# Editing a nanobody against the chemotaxis protein CheY

The surface this nanobody covers on CheY from Oscillatoriales has two parts: a set of loops with exposed backbone and polar side chains, and a neighbouring helical patch that mixes hydrophobic and charged residues. All structures and binding effects described here are computed, and none is measured.

Target sequence: MTNVLVVEDNLLNWKVFEKVLTKLGGFAAQLSEDVETIIEIVKANKADIILMDICLENSYYNGKPINGIEITKLLKANPHTAKVPIMLVTAIGTAKDSEHYMELSGADGFMGKPIVDHQVFISEIKSLIFAKE

Starting nanobody: QVKLEESGGGLVQAGGSLRLSCAASGSTDDLFLMGWFRQAPGKEREFVADIEWDTGKKYYADSVKGRFTIYRDNYKNTVYLQMNSLKPEDTAVYYCNAILSGSSDPYWGQGTQVTVSS

Predicted starting complex, target first:
């Protein structure tokens, strides 16, 4: 079963993601906002893709605040975690901005919020998982 | 809270130059990324340039590479955009943008108009 790791600090957003991912996507879904836990899950091969909601407010790493762009950069810089696909999910840019945020972060995909077409959302996730290598 | 104040916009002939400034004030201790987006009439806002605050690494949209230069003054929490070889298609409202570590909500300035006449 394909496993999606959702990085999100809003429980209402998580419940929407969880329902869409499991019922429409047929995925297993798990939640974390803790950078050390995210690293452990990825190193253990327990995540086939990360959905990175960069609208995080209370994430810390090594005692310092960290945002979703920075977490993505950190994961892509570590050879033990760099191969997992990461899709940014955010309201901070337009479709034309997606190329910049992916270059800046190293992310593999970008989806603007709000996610209005759930089938497109699931299709993009599958594309990233299978468009590897 | 962070507030962004842009300046330096105006009217200029094609081939001319302008320098934009954006000063950040308020809770700026965790600045991560500062830069510029622009929005022309009838178009979506688009990325122009930004700079990672700690490293100084710079990013440019392809349409401005070689003509625009972004740089910073850490002591003033200010970012500058030197715009050379301006073209009519550079005409837009230019918005300062900032992102902090630990906060995903971007901060935006009020915008400054740049108009390039032919």
């Amino acid at each position: 079963m394909t496993n999606v790791l959702v990085v999100e600090d809003n429980l209402l957003n998580w419940k929407v993601f969880e329902k869409v991912l499991t019922k429409l996507g047929g995925f297993a879904a798990q939640l974390s906002e803790d950078v050390e836990t995210i690293i452990e899950i990825v190193k253990a091969n327990k995540a086939d893709i990360i959905l990175m909601d960069i609208c995080l407010e209370n994430s810390y790493y090594n005692g310092k605040p960290i945002n979703g762009i920075e977490i993505t950069k950190l994961l892509k810089a570590n050879p033990h975690t760099a191969k997992v696909p990461i899709m940014l999910v955010t309201a901070i840019g337009t479709a034309k901005d997606s190329e910049h945020y992916m270059e800046l972060s190293g992310a593999d995909g970008f989806m603007g919020k709000p996610i209005v077409d759930h089938q497109v959302f699931i299709s993009e996730i599958k594309s990233l998982i299978f468009a590897k290598e | 809270q962070v507030k962004l104040e842009e300046s330096g916009g105006g009217l200029v002939q094609a081939g001319g130059s302008l320098r934009l400034s954006c000063a950040a004030s308020g809770s700026t201790d965790d600045l991560f990324l500062m830069g510029w987006f622009r929005q022309a009439p009838g178009k979506e806002r688009e990325f122009v340039a930004d700079i990672e605050w700690d490293t100084g690494k710079k990013y440019y949209a392809d349409s401005v590479k070689g003509r625009f230069t972004i740089y910073r003054d850490n002591y003033k929490n200010t970012v500058y955009l030197q715009m050379n070889s301006l073209k009519p298609e550079d005409t837009a409202v230019y918005y300062c943008n900032a992102i902090l570590s630990g906060s995903s909500d971007p901060y935006w300035g009020q915008g400054t108009q740049v108009t390039v006449s032919s």

Numbering runs sequentially along each chain, not by an antibody scheme. Edits are always in the binder, and CheY residues are marked "target".

In the starting model, CDR3 lies along the loops at target I54, C55, L56, N67 and I92. In CDR1, F32 rests on target I69 and E70, and L33 on target L104. CDR2 faces the helices, where D50 hydrogen-bonds to target H100, E52 forms a salt bridge with target K73, and Y59 covers target H100, E103 and L104. Each mutant is compared with the baseline, meaning the best design so far.

## D30N + T55N + G56D + D105S

This mutant scores above the starting design. D105 in CDR3 sits near the like charge of target E57, whereas S105 hydrogen-bonds to that glutamate. Trading a close repulsion for a hydrogen bond is the likeliest source of the gain, though the edit is not tested alone. Position 30 only grazes target P65 before and after, and positions 55 and 56 make no lasting contact. All four edits carry forward.

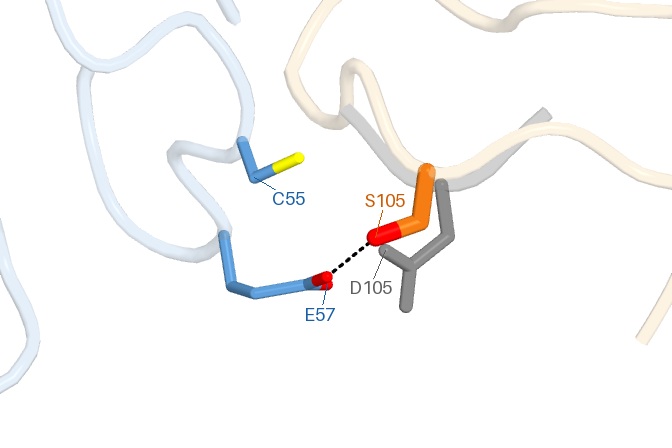
D105S beside target C55 and E57, with the old side chain in gray, the new one in orange and target residues in blue. In every panel, a dashed line is a polar contact in that particular model; only those that persist from model to model count as bonds in the text.

## L100N + S104V

The pair scores far below the baseline and is dropped. In the baseline, L100 makes a backbone hydrogen bond to target N67, while S104 bonds to the backbone of target I54 and nestles against target I54 and C55. Valine has no hydroxyl for that bond, which may contribute. The mutant has no reliable binding pose, so its own contacts are unknown.

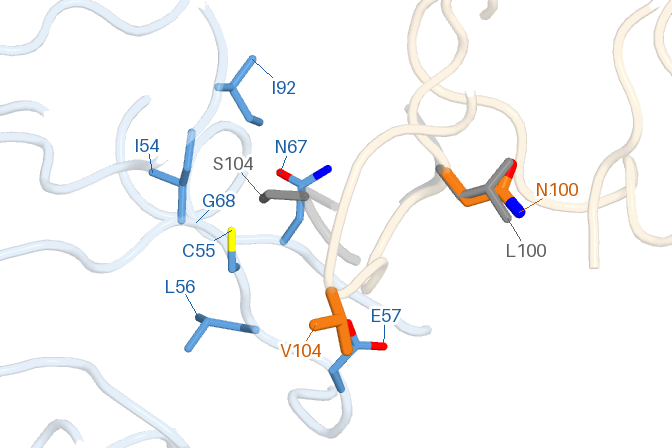
S104V and L100N laid onto the baseline pose, near target I54, C55 and N67.

## L33F + L100R + G102N + S105L

These edits score far below the baseline, and the binder cannot be placed with confidence. S105L removes the hydroxyl that bonds to target E57. G102N adds a side chain where CDR3 skims target L56, E57 and P65 to N67, L100R brings a charge near target N67, and L33F enlarges the residue on target L104. Crowding is plausible, but no single edit can be blamed.

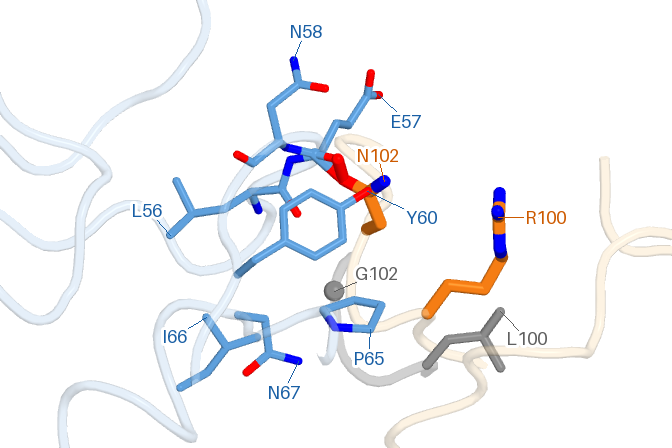
G102N and L100R with target loop residues including L56, E57, P65 and N67.

## S103A + S105E

Here the mutant scores far above the baseline. A103 keeps the backbone-to-backbone hydrogen bond with target L56, which needs no serine hydroxyl. E105 gives up the bond to target E57 and only brushes target C55. The new contacts appear elsewhere: F32 packs against target N67, S101 hydrogen-bonds to that same residue, and S104 leans on target E57.

This suggests that CDR3 settles better against the target loops, though the two edits cannot be separated. Position 105 is acidic again, so any trouble with the original aspartate probably depends on where its charge sits. Both edits join the baseline.

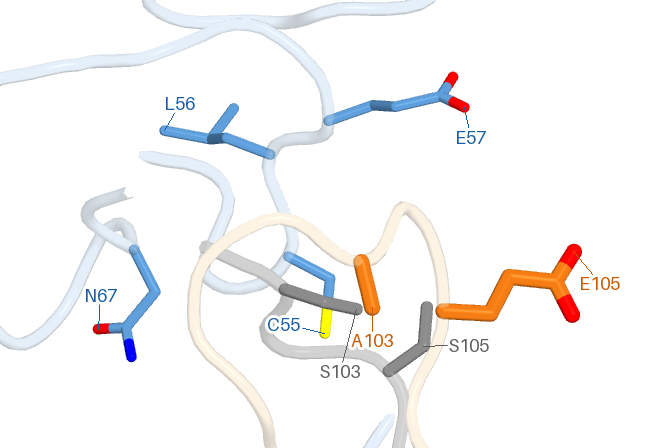
S103A and S105E next to target C55, L56, E57 and N67.

## N97W + I99F

With these two aromatics, the design scores far below the baseline. W97 packs against target I92, which N97 hardly reaches. I99 lies against target I54 and I92, while F99 meets target I54, C55 and N67. Meanwhile, A103 loses its backbone bond to target L56. The larger rings may push CDR3 out of register, costing more than their new packing returns.

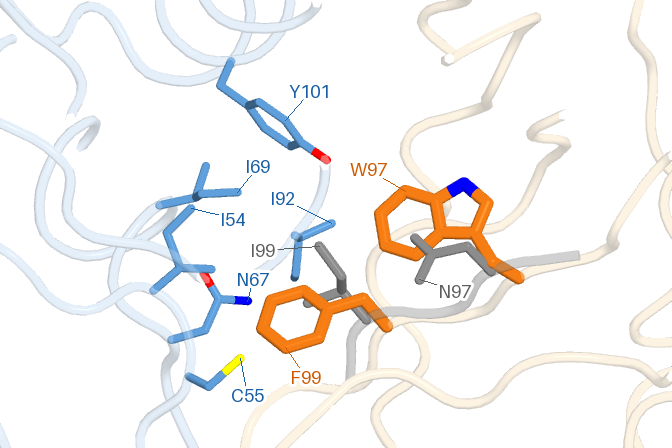
I99F and N97W among target residues including I54, C55, N67 and I92.

## N30L + D50Y + S104N + P106E

This combination scores far below the baseline and yields no dependable pose. D50Y replaces the hydrogen-bond partner of target H100 with a large ring. P106E puts a charge where proline rests on target C55 and I92, a largely nonpolar spot. Either could be costly, and S104N also alters the residue against target E57. N30 has only a glancing contact to lose.

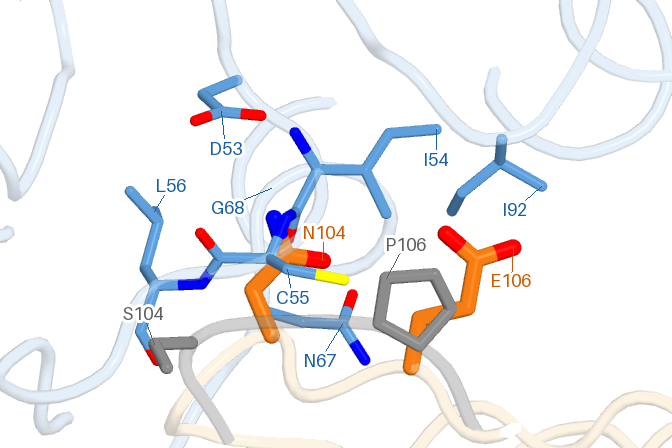
S104N and P106E overlaid on the baseline pose, near target I54, C55, L56 and I92.

## L33P + E52L + D54E + K58T

The mutant scores far below the baseline. P33 and L52 still touch target L104, but leucine cannot keep the salt bridge to target K73. F32 trades its packing on target N67 for a backbone hydrogen bond and now touches target K73, and D50 gains packing on target H100. Positions 54 and 58 stay off the interface. The lost charge pair is a reasonable suspect, as is proline's constraint on CDR1.

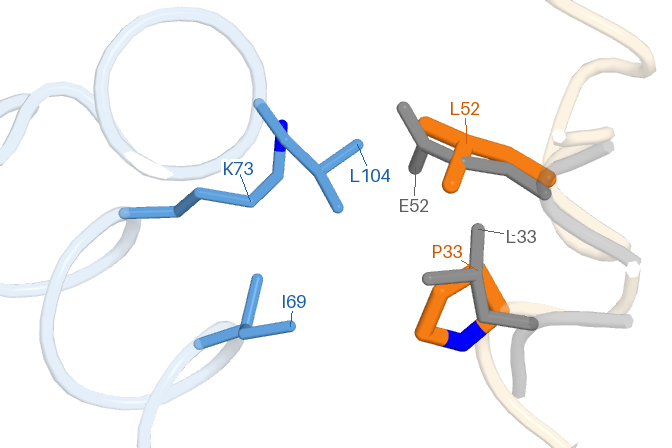
E52L and L33P with target I69, K73 and L104.

## Y59W + N97G

This pair scores about level with the baseline and is not carried forward. W59 covers target H100, E103 and L104 just as tyrosine does, suggesting that either broad ring suits this helical patch. G97 loses a faint contact with target I92, while binder W108 begins to pack there.

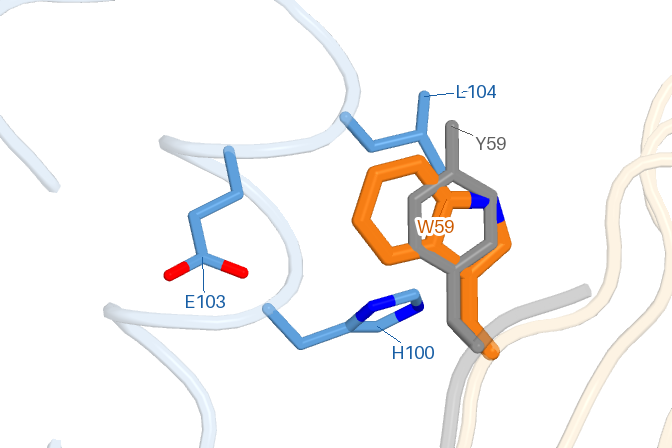
Y59W against target H100, E103 and L104.

## F32W + Y59F + N97D + G102L

Together these score far below the baseline, with no trustworthy pose. F32 fits against target N67, I69 and E70, and G102 passes close to the target loops, so enlarging both may overfill that region. Y59F removes a hydroxyl at the helical patch, and N97D adds a charge near target I92. Their separate effects are unknown.

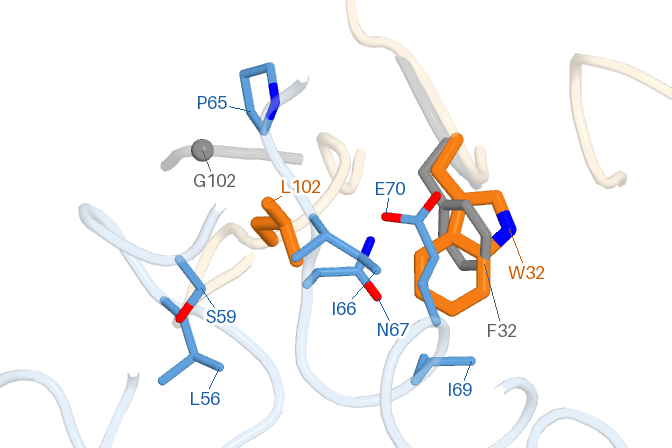
F32W and G102L placed on the baseline pose, near target L56, P65, N67, I69 and E70.

## F32S + I99V + G102Y + A103M

This mutant also scores far below the baseline, and its placement is uncertain. F32S removes the ring on target N67, I69 and E70, and I99V shortens the side chain on target I54 and I92. G102Y and A103M add bulk beside target L56. The likely result is lost packing in one place and crowding in another.

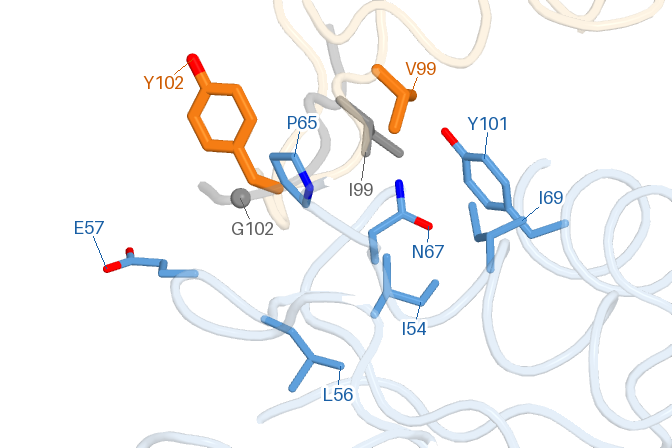
G102Y and I99V with target residues including I54, L56, P65 and N67.

## L33P + D56G + K58P + P106A

The four edits score far below the baseline. P33 still meets target L104, and positions 56 and 58 have no stable contact before or after. A106 retains target I92 but loses target C55. F32 no longer packs against target N67, though I99 now does. These modest shifts do not clearly explain so large a drop. Every edit adds or removes a proline or glycine, so loop shape may be involved.

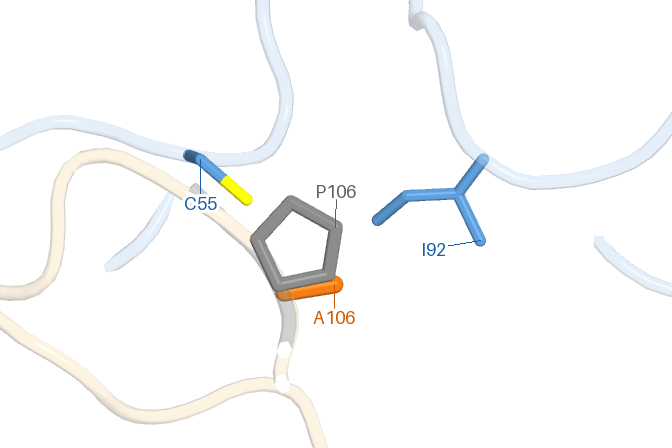
P106A beside target C55 and I92.

## N30D + I99N + S101K + G102S

The result scores far below the baseline, without a convincing pose. S101 tucks against target P65 and I66 and hydrogen-bonds to target N67 and E70. Lysine might seem a good partner for that glutamate, but it is probably too long for serine's niche. I99N also makes a hydrophobic contact polar, G102S adds a side chain near the target loops, and N30D restores the starting residue.

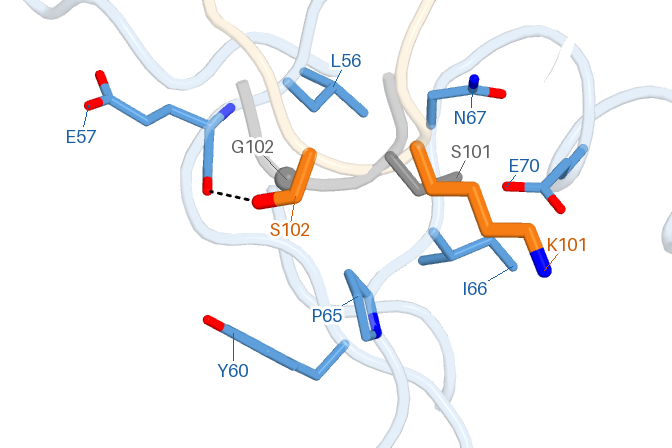
S101K and G102S near target residues including P65, I66, N67 and E70.

## Y59V + S101L + E105K + P106F

This set scores far below the baseline and leaves the binding geometry unresolved. Y59V removes the ring spanning target H100, E103 and L104, and S101L removes the hydroxyl available to target N67 and E70. P106F adds bulk at target C55 and I92, while E105K reverses a charge at the edge. Any of these could contribute.

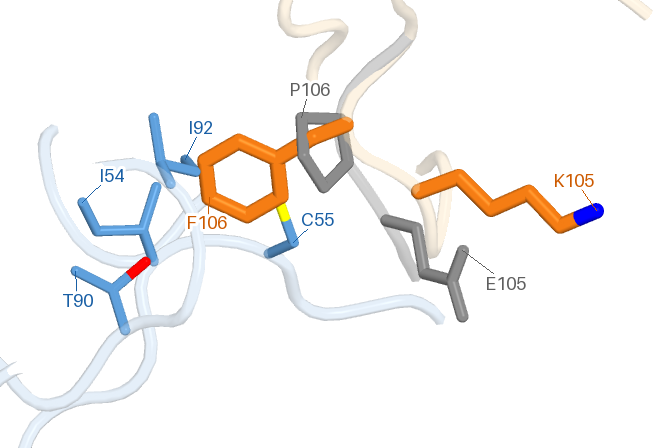
P106F and E105K superimposed on the baseline pose, with target I54, C55, T90 and I92.

## Y59W + A103T + S104A + P106L

Against the baseline, this mutant scores far below. T103 loses the backbone bond to target L56, and L106 keeps target I92 but loses target C55. Position 104 moves from target E57 to target I54, C55 and N67, and W59 no longer reaches target E103. In the framework, F47 lets go of target D97 while F37 and R45 engage it.

Because Y59W is tolerated alongside N97G, the CDR3 edits are the likelier cause, perhaps by shifting how the whole binder sits.

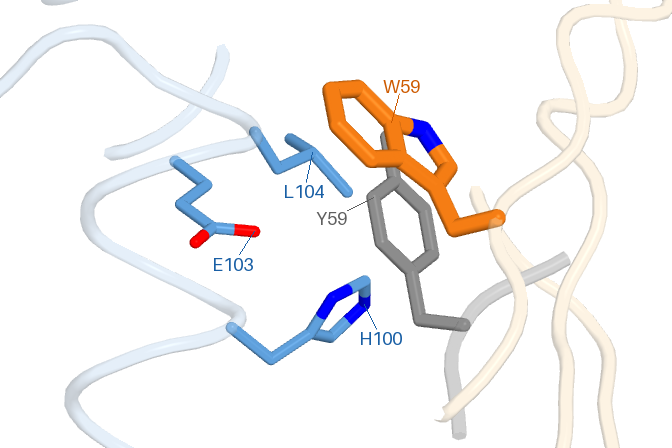
Y59W with target H100, E103 and L104.

## D50L + A103L

The two leucines score far below the baseline, and no pose can be trusted. D50L removes the carboxylate that hydrogen-bonds to target H100. A103L adds bulk where the binder's backbone pairs with target L56. Either could account for the loss.

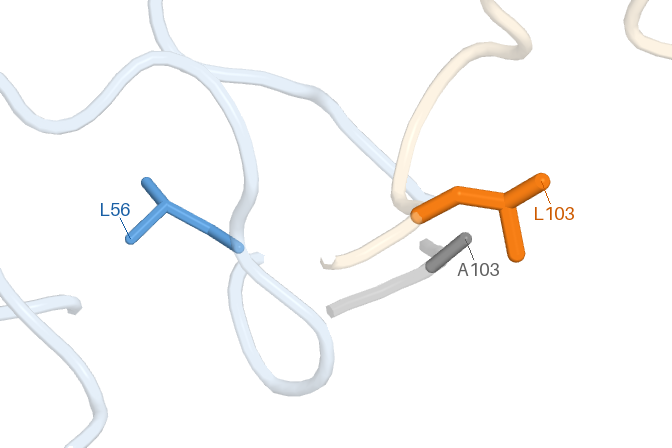
A103L beside target L56.

## The resulting design and what CheY wants

The best design is D30N + T55N + G56D + S103A + D105E relative to the start. It scores far above the starting nanobody, and its interface is predicted with confidence.

Final sequence: QVKLEESGGGLVQAGGSLRLSCAASGSTDNLFLMGWFRQAPGKEREFVADIEWDNDKKYYADSVKGRFTIYRDNYKNTVYLQMNSLKPEDTAVYYCNAILSGASEPYWGQGTQVTVSS

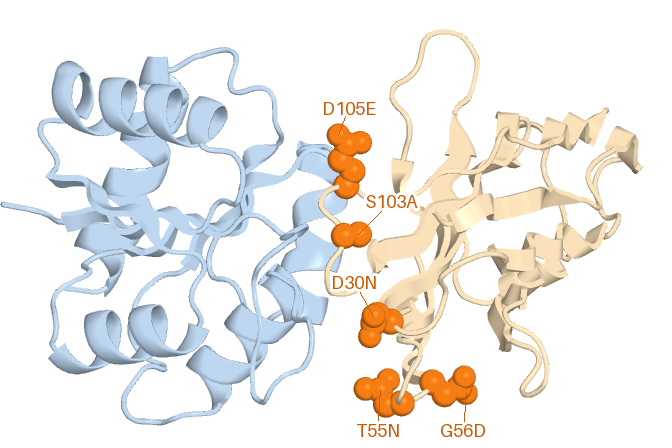
The final complex, with the target in pale blue, the binder in pale orange and side chains that differ from the start as orange spheres.

At the target loops, the predictions favor a CDR3 with small central residues. S101 bonds to target N67 and E70, G102 leaves room, A103 pairs its backbone with target L56, and S104 rests on target E57. Around them, moderately sized nonpolar I99 and P106 cover target I54, C55 and I92, while the F32 ring covers target N67, I69 and E70. Glutamate at 105 is favored together with A103.

At the helices, the predictions favor keeping D50 for target H100, E52 for target K73, L33 for target L104, and tyrosine or tryptophan at 59. The framework contributes through unedited residues, including E46 at target K96 and F47 at target D97 and H100.

The predictions argue against bulky replacements across binder positions 99 to 104, hydrophobic substitutes for D50 or E52, and changes that break the backbone bond to target L56. Every mutant combines edits, so these are patterns across designs rather than isolated effects.